The target was a CHC2 zinc finger domain-containing protein from Lysobacter.

Target sequence: MLPEPQSYFGQRVIGLRKPNAAGWAQGQCPFHRDLGAAFRVNLKWERPWWHCHGSPSCGSGGMVDFHSRLYGLTFEEAVAELLQGAA

Starting nanobody, numbered sequentially along the chain: QVQLVESGGRLVQTGGSLRLSCAASGDIRRVALLGWFRQAPGKEREFVAAIIRNTGNTYYADSVAGRFTISRDNAKNTVALQMNSLKPEDTAIYYCAANREVRYSDEYDYWGQGTQVTVSS

Folding the sequences together gives this model.
């Protein structure tokens, strides 16, 4: 079972705000030098989806893609860690 | 388990510079954040600087911004803190710390033993 999204991203994205009515939360992107709140994630969808609004953008993806990129893991390694509740 | 060993702390004059180093070993693939904290006598341990191991993003406490620079060498699993324009209030034991999550709090998963930095007037 994948981690609960708000807790997961809140522990890994500095300054992550509460989601708005449409489910979008914003915070400081961990993938580039972000002095604003370029990181956006939808926390109310069944599968969380994030996007970096930086210039240039760091990309987008799901929780597995975020985990893989943050820790430098393969997709398969990130899946295994997330399903075991390790994060 | 992750082991952290600091080095480089010593006595320096006000206005001087010092470079601290921290060697990390063990299961570092699960470490998101490496950082430095400090504790002066009679005070609580406070955040100094941190770097995301894989991406290189850096974060600094306001009190050290512009004077200190954190860097890492992933090939050697080391993190360094270059401290310039040192002041007596920088006197403290400096701790290397590592965390599996990304946050400023002092609840990191792993800690070194500390290295003493003393800045004389």
């Amino acid at each position: 079972m994948l981690p609960e999204p708000q807790s997961y991203f809140g522990q890994r994205v500095i300054g992550l705000r509460k989601p708005n009515a449409a489910g979008w939360a914003q915070g400081q992107c961990p993938f580039h030098r972000d002095l604003g709140a370029a990181f956006r994630v939808n926390l109310k969808w069944e599968r969380p989806w994030w996007h970096c609004h930086g210039s240039p953008s760091c990309g987008s993806g799901g929780m597995v893609d975020f985990h893989s990129r943050l820790y430098g893991l393969t997709f398969e390694e990130a899946v295994a860690e997330l399903l075991q509740g390790a994060a | 388990q992750v082991q952290l060993v600091e080095s480089g702390g010593r006595l320096v004059q006000t206005g001087g510079s010092l470079r601290l180093s921290c060697a990390a070993s063990g299961d570092i693939r699960r470490v998101a954040l490496l950082g430095w904290f400090r504790q002066a006598p009679g005070k609580e341990r406070e955040f100094v600087a941190a770097i995301i191991r894989n991406t290189g993003n850096t974060y600094y406490a306001d009190s050290v911004a512009g004077r200190f620079t954190i860097s890492r060498d992933n090939a050697k699993n080391t993190v360094a803190l270059q401290m310039n324009s040192l002041k007596p209030e920088d006197t403290a034991i400096y701790y290397c710390a590592a965390n599996r999550e990304v946050r400023y709090s002092d609840e990191y998963d792993y800690w070194g033993q500390g290295t003493q930095v003393t800045v004389s007037s």

All structures and binding effects described here, however plausible, were computed rather than measured.

For the E101->Y mutant, predicted affinity improved greatly over that of the starting design. In CDR3, the glutamate had rested against target Q11, whereas the tyrosine lay against both Q11 and R12. An aromatic ring offers a broad face to long polar side chains, which probably accounted for the gain. Binder R30 lost its close packing with target E81 but kept the salt bridge. This mutant became the working design.

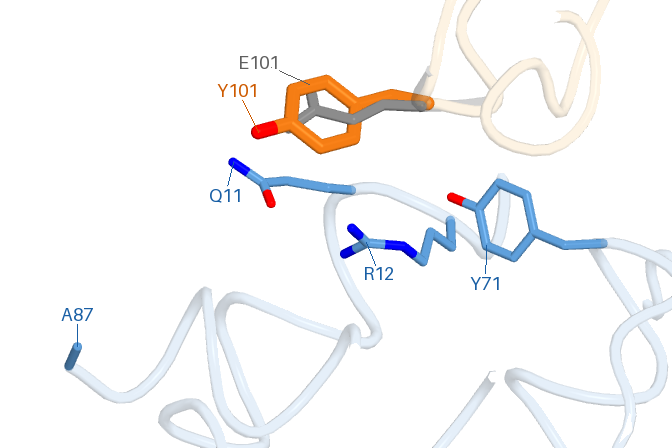
E101->Y beside target Q11, R12 and Y71, with the old side chain in gray, the new one in orange and target residues in blue. Each close-up shows one of several predicted models, with close polar atoms joined by dashes; a bond that most other predictions lack is treated as absent in the text.

The binder was next changed by Y59->Q in CDR2, and the model predicted impaired binding. The tyrosine had leaned on target I14; the glutamine instead formed a hydrogen bond with target Q28. Binder R29 also lost its hydrogen bond to the backbone of target G72, and binder I52 its contact with target L70. The new polar bond apparently did not compensate for the lost nonpolar packing, and Y59 was retained.

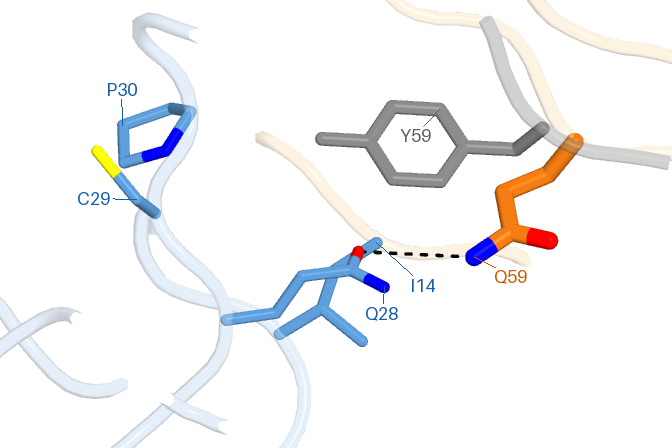
Y59->Q with target I14, Q28 and P30.

Predicted binding with N57->D worsened sharply. This CDR2 asparagine had been hydrogen-bonded to the backbone of target H32 and R33. Aspartate kept the bond to R33 but merely rested against H32, while binder R30 regained its packing with target E81. A negative charge may have been costly so close to the carbonyl oxygens of the target loop. The mutation was discarded.

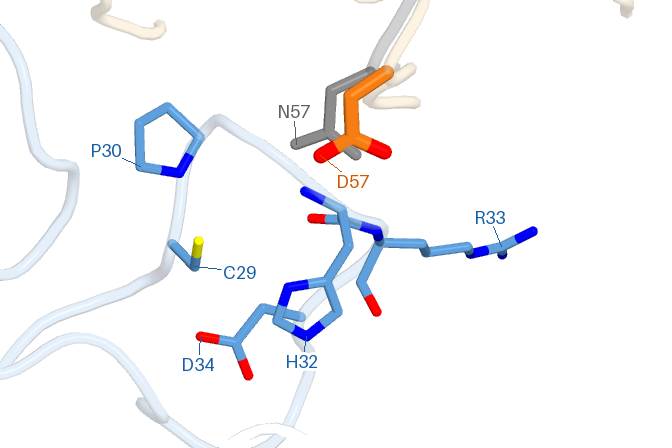
N57->D beside target P30, H32 and R33.

For R30->K in CDR1 combined with R53->S in CDR2, the model returned severely impaired binding. R30 had formed a salt bridge with target E81, and R53 a hydrogen bond to the backbone of target Y71. The mutant could not be placed reliably on the target, so its contacts were unknown and neither mutation could be singled out. Both arginines were kept.

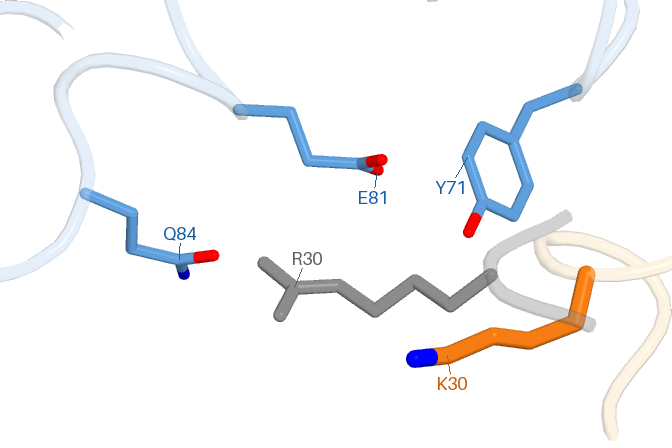
R30->K with target Y71, E81 and Q84.

For the N57->A mutant, computed affinity improved. Alanine gave up the hydrogen bonds to the backbone of target H32 and R33, and nestled against target P30 and H32. Binder framework residue Y60 came to lie against target R33, although binder R29 and I52 lost contact with target L73 and P30, respectively. Together with the aspartate result, this suggested that a small, uncharged side chain suited the site and that its hydrogen bonds were dispensable. The working design now carried Y101 and A57.

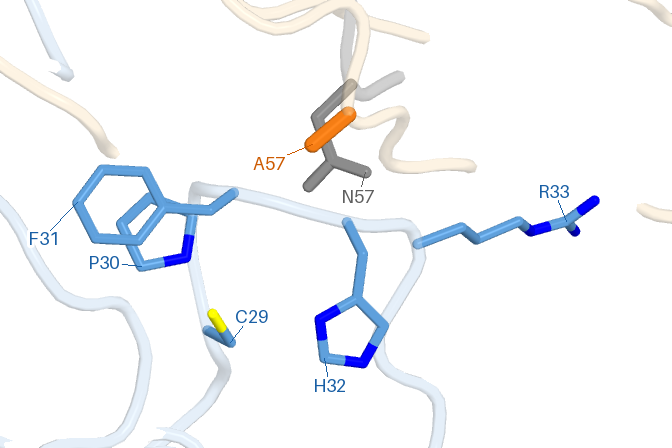
N57->A against target P30, F31, H32 and R33.

Changing the binder by V102->L in CDR3 led to a large predicted impairment. Like valine, leucine formed a main-chain hydrogen bond with target Q11 and fitted against target R12, I14 and L70; binder I52 also regained contact with target P30. These contacts did not explain the loss, though the longer side chain may have crowded a site sized for valine. V102 remained.

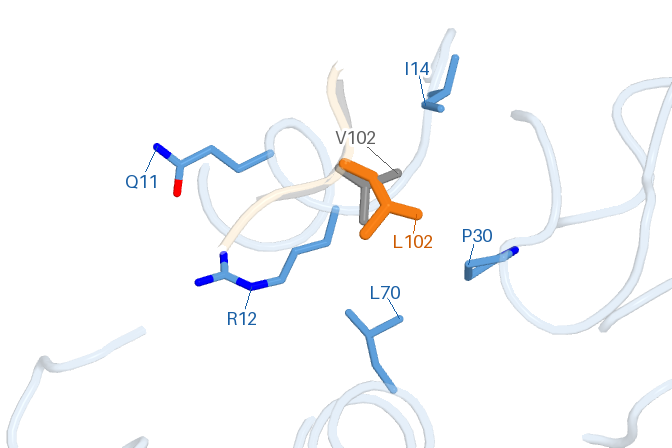
V102->L among target Q11, R12, I14 and L70.

Modelled binding with T58->V held about level. The CDR2 threonine had only grazed target R33, and the similarly shaped valine settled more fully against it. This added nonpolar contact seemed to be worth little, and the working design kept T58.

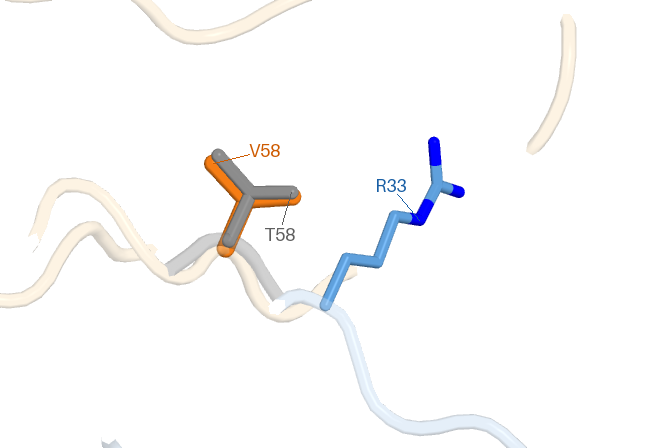
T58->V next to target R33.

The prediction for N54->L together with Y59->D, both in CDR2, was much poorer binding. Leucine preserved the asparagine's contacts with target Y71 and G72 but could not reproduce its hydrogen bond to the backbone of target R69. Aspartate made no lasting contact where Y59 had covered target I14 and Q28. Binder I52 shifted from target L70 to P30, and binder Y60 left target R33. Either mutation could have been responsible, although the result agreed with the earlier cost of replacing Y59. Neither was adopted.

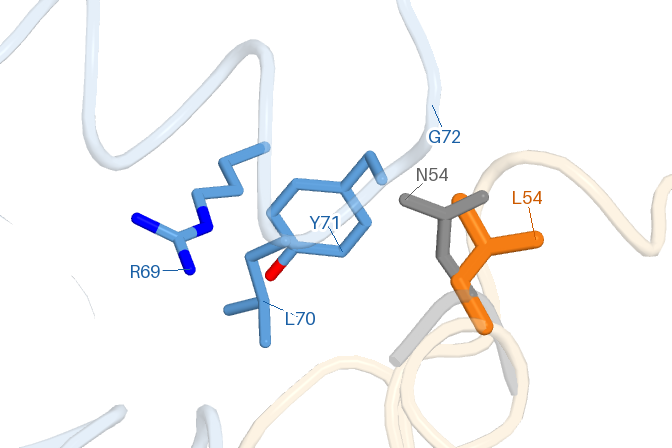
N54->L with target R69, Y71 and G72.

For the R103->K mutant, predicted affinity was essentially steady. Both side chains at this CDR3 position only brushed target Q11 and I14, so exchanging one long, positive residue for another presumably altered little. The working design was unchanged.

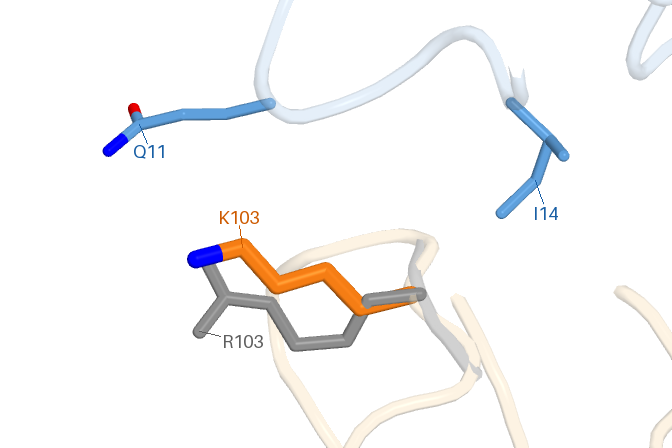
R103->K near target Q11 and I14.

The binder was then changed by I52->T and T55->F in CDR2, with a heavy loss of predicted binding. Position 52 exchanged its nonpolar contact with target L70 for packing and a backbone hydrogen bond at target P30. Phenylalanine at 55 stayed against target F31 and reached R69, but lacked the hydroxyl that had bonded to the P30 backbone. Binder A57 gained contact with target F31, while binder N54 lost it with target Y71. Added polarity at 52 or added bulk at 55 could have disturbed the loop's fit, and the pair was dropped.

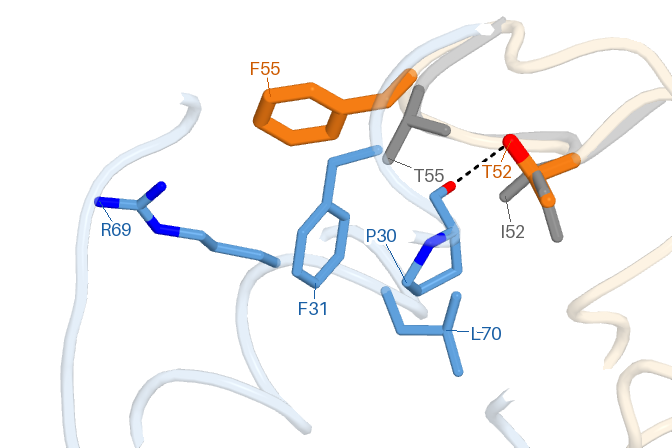
I52->T and T55->F around target P30, F31, R69 and L70.

Predicted binding with R29->L and A32->Q, both in CDR1, worsened greatly. R29 had only skimmed target Y71 and E77 in the working design, while A32 sat against target L70 and Y71. No dependable binding geometry emerged for the mutant. Glutamine may have been too large for the alanine's place, but the loss of the positive charge near target E77 could also have mattered. Both mutations were set aside.

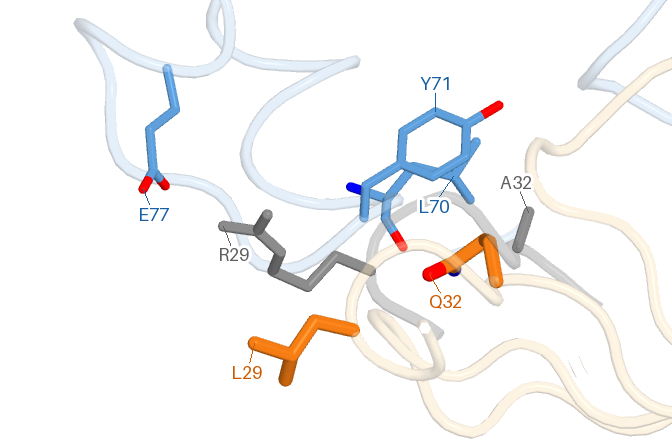
R29->L and A32->Q superposed on the earlier design's pose, with target L70, Y71 and E77.

For R30->N paired with R53->F, the model indicated much weaker binding. The mutations removed the arginine that formed a salt bridge with target E81 and the one that bonded to the backbone of target Y71. As with the previous replacement of this pair, the binder's position was uncertain and the two effects could not be separated. The working design stood.

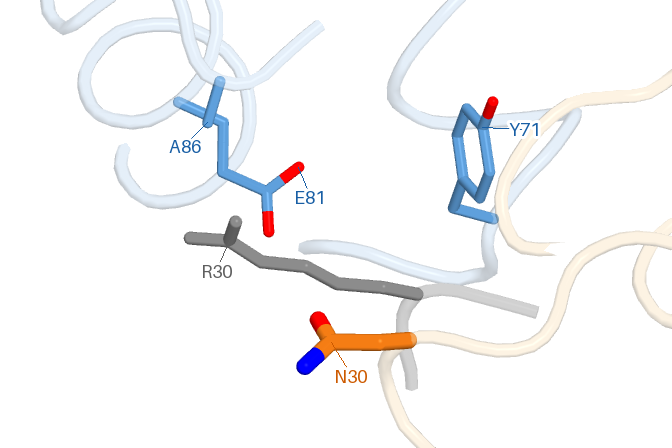
R30->N superposed on the earlier design's pose, near target Y71 and E81.

For the A32->I mutant, computed affinity declined steeply, and no trustworthy complex was obtained. The alanine's methyl group had lain directly against target L70 and Y71. Because isoleucine is also nonpolar, size was the likelier problem, an interpretation that also fitted the mutant containing Q32. Alanine was retained.

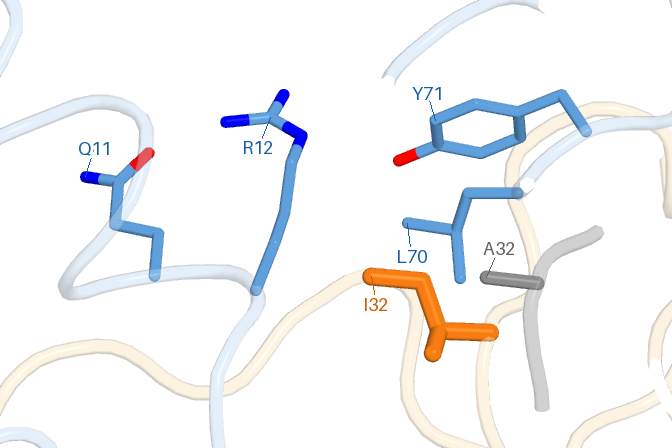
A32->I beside target R12, L70 and Y71.

Changing the binder by R103->P brought a large predicted impairment. The arginine's faint contacts with target Q11 and I14 disappeared, and binder R29 gained contact with target L73. Such small differences hardly explained the result. Proline restricts the backbone and lacks an amide hydrogen, so it may have distorted CDR3 next to V102. It was not carried forward.

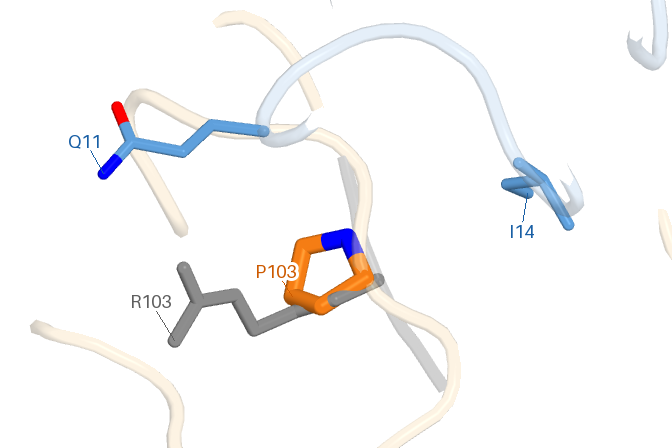
R103->P near target Q11 and I14.

Modelled binding with R30->N and Y101->Q deteriorated severely. The mutant lacked both the arginine paired with target E81 and the ring that had covered target Q11 and R12, and its placement on the target was unreliable. Either loss could have contributed, and the working design kept R30 and Y101.

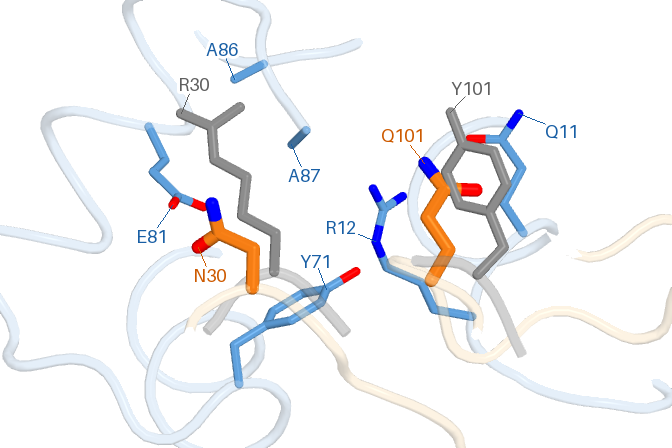
R30->N and Y101->Q superposed on the earlier design's pose, with target Q11, R12 and E81.

For I52->V in CDR2 with Y104->K in CDR3, the model predicted improved binding. The shorter valine rested on target P30 instead of L70, while lysine maintained the tyrosine's contact with target I14, presumably through its aliphatic stem. Binder T55 gained contact with target R69, and binder A57 with target F31. CDR2 may therefore have seated more closely, although neither mutation was tested alone. Both entered the working design, joining Y101 and A57.

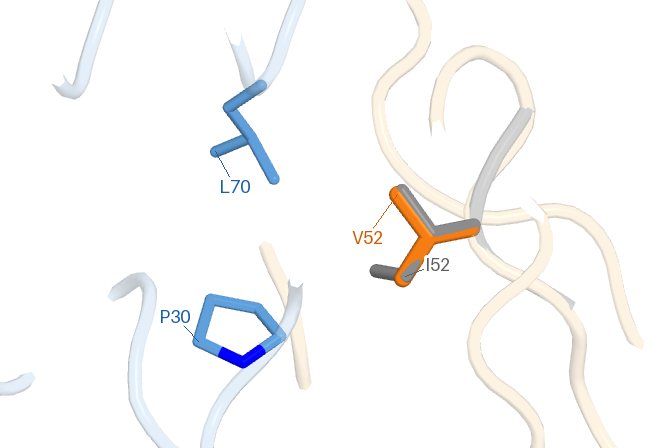
I52->V with target P30 and L70.

For the mutant combining R29->P and V102->S, predicted affinity fell drastically, and no credible bound arrangement was found. In the updated working design, R29 formed a salt bridge with target E77, and V102 lay among target R12, I14 and L70 while bonding to the Q11 main chain. Serine would offer that site little nonpolar surface, and proline would remove the charge and stiffen CDR1. Their separate costs were unknown, and neither was kept.

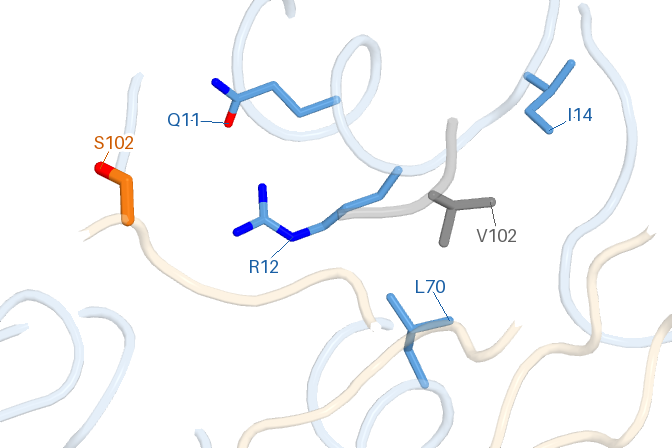
V102->S superposed on the earlier design's pose, among target Q11, R12, I14 and L70.

The binder was changed by R103->F, with no net effect on predicted binding. Phenylalanine lay against target Q11, whereas arginine had only glanced off Q11 and I14. Tolerance of both lysine and phenylalanine, but not proline, suggested that backbone conformation mattered more here than side-chain chemistry. R103 stayed in the working design.

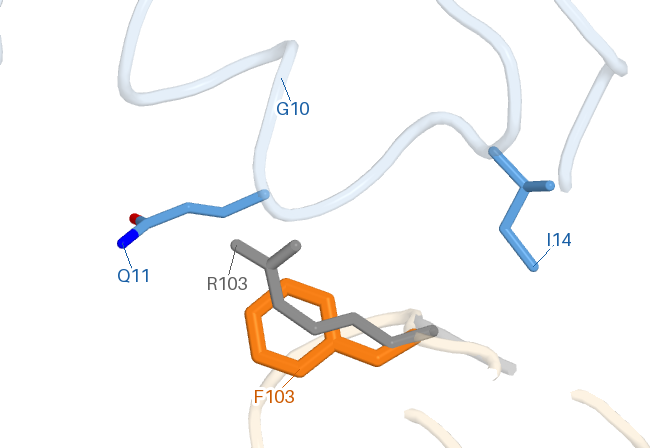
R103->F beside target G10, Q11 and I14.

Predicted binding with R30->N alone worsened sharply, and the complex could no longer be modelled with confidence. R30 made only marginal contact with target Y71 and E81 in this working design, so direct contacts did not explain the size of the loss. The arginine may have provided longer-range attraction to the acidic target helix or supported the shape of CDR1. This mutation might also have sufficed to impair the earlier double mutants that contained it. R30 was kept.

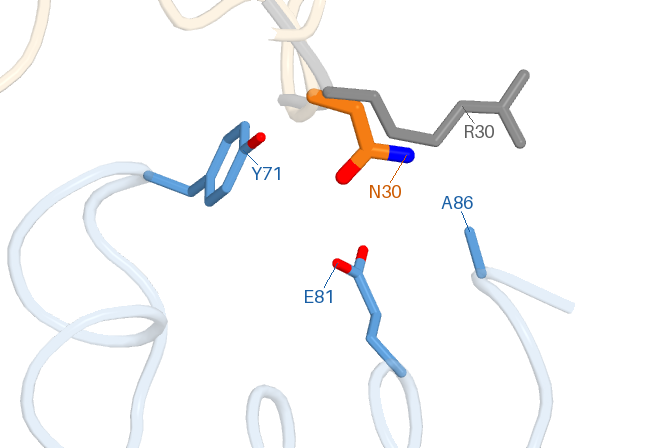
R30->N superposed on the earlier design's pose, with target Y71, E81 and A86.

The best design overall carried I52->V, N57->A, E101->Y and Y104->K. Its interface was modelled with confidence, and it was predicted to bind far better than the starting nanobody.

Final sequence: QVQLVESGGRLVQTGGSLRLSCAASGDIRRVALLGWFRQAPGKEREFVAAIVRNTGATYYADSVAGRFTISRDNAKNTVALQMNSLKPEDTAIYYCAANRYVRKSDEYDYWGQGTQVTVSS

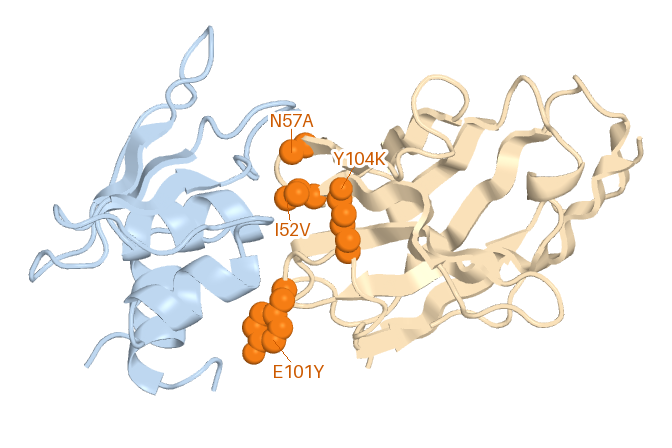
The whole final complex, with the target in pale blue, the binder in pale orange and the side chains that differ from the start as orange spheres.

Taken together, the predictions favored a binder that fitted closely around target L70 and Y71 and the neighboring loops. In CDR3, they favored an aromatic residue at 101 over target Q11 and R12, and a compact valine at 102 among target R12, I14 and L70. In CDR2, they favored alanine at 57 against target P30 to H32, and tyrosine at 59 over target I14 and Q28. Valine at 52 and lysine at 104 were supported only as a pair. Binder R53, N54 and T55 supplied hydrogen bonds to the target backbone at Y71, R69 and P30, respectively, though each was replaced only alongside another mutation. In CDR1, the preferred residues were alanine at 32 and arginine at 30, with R29, never tested alone, pairing with target E77.

The predictions argued against larger side chains at binder positions 32 and 102, a negative charge at 57, short or polar replacements for Y59, the loss of R30 and proline at 103. Binder positions 58 and 103 otherwise accepted the substitutions tried, but their added contacts brought no predicted benefit.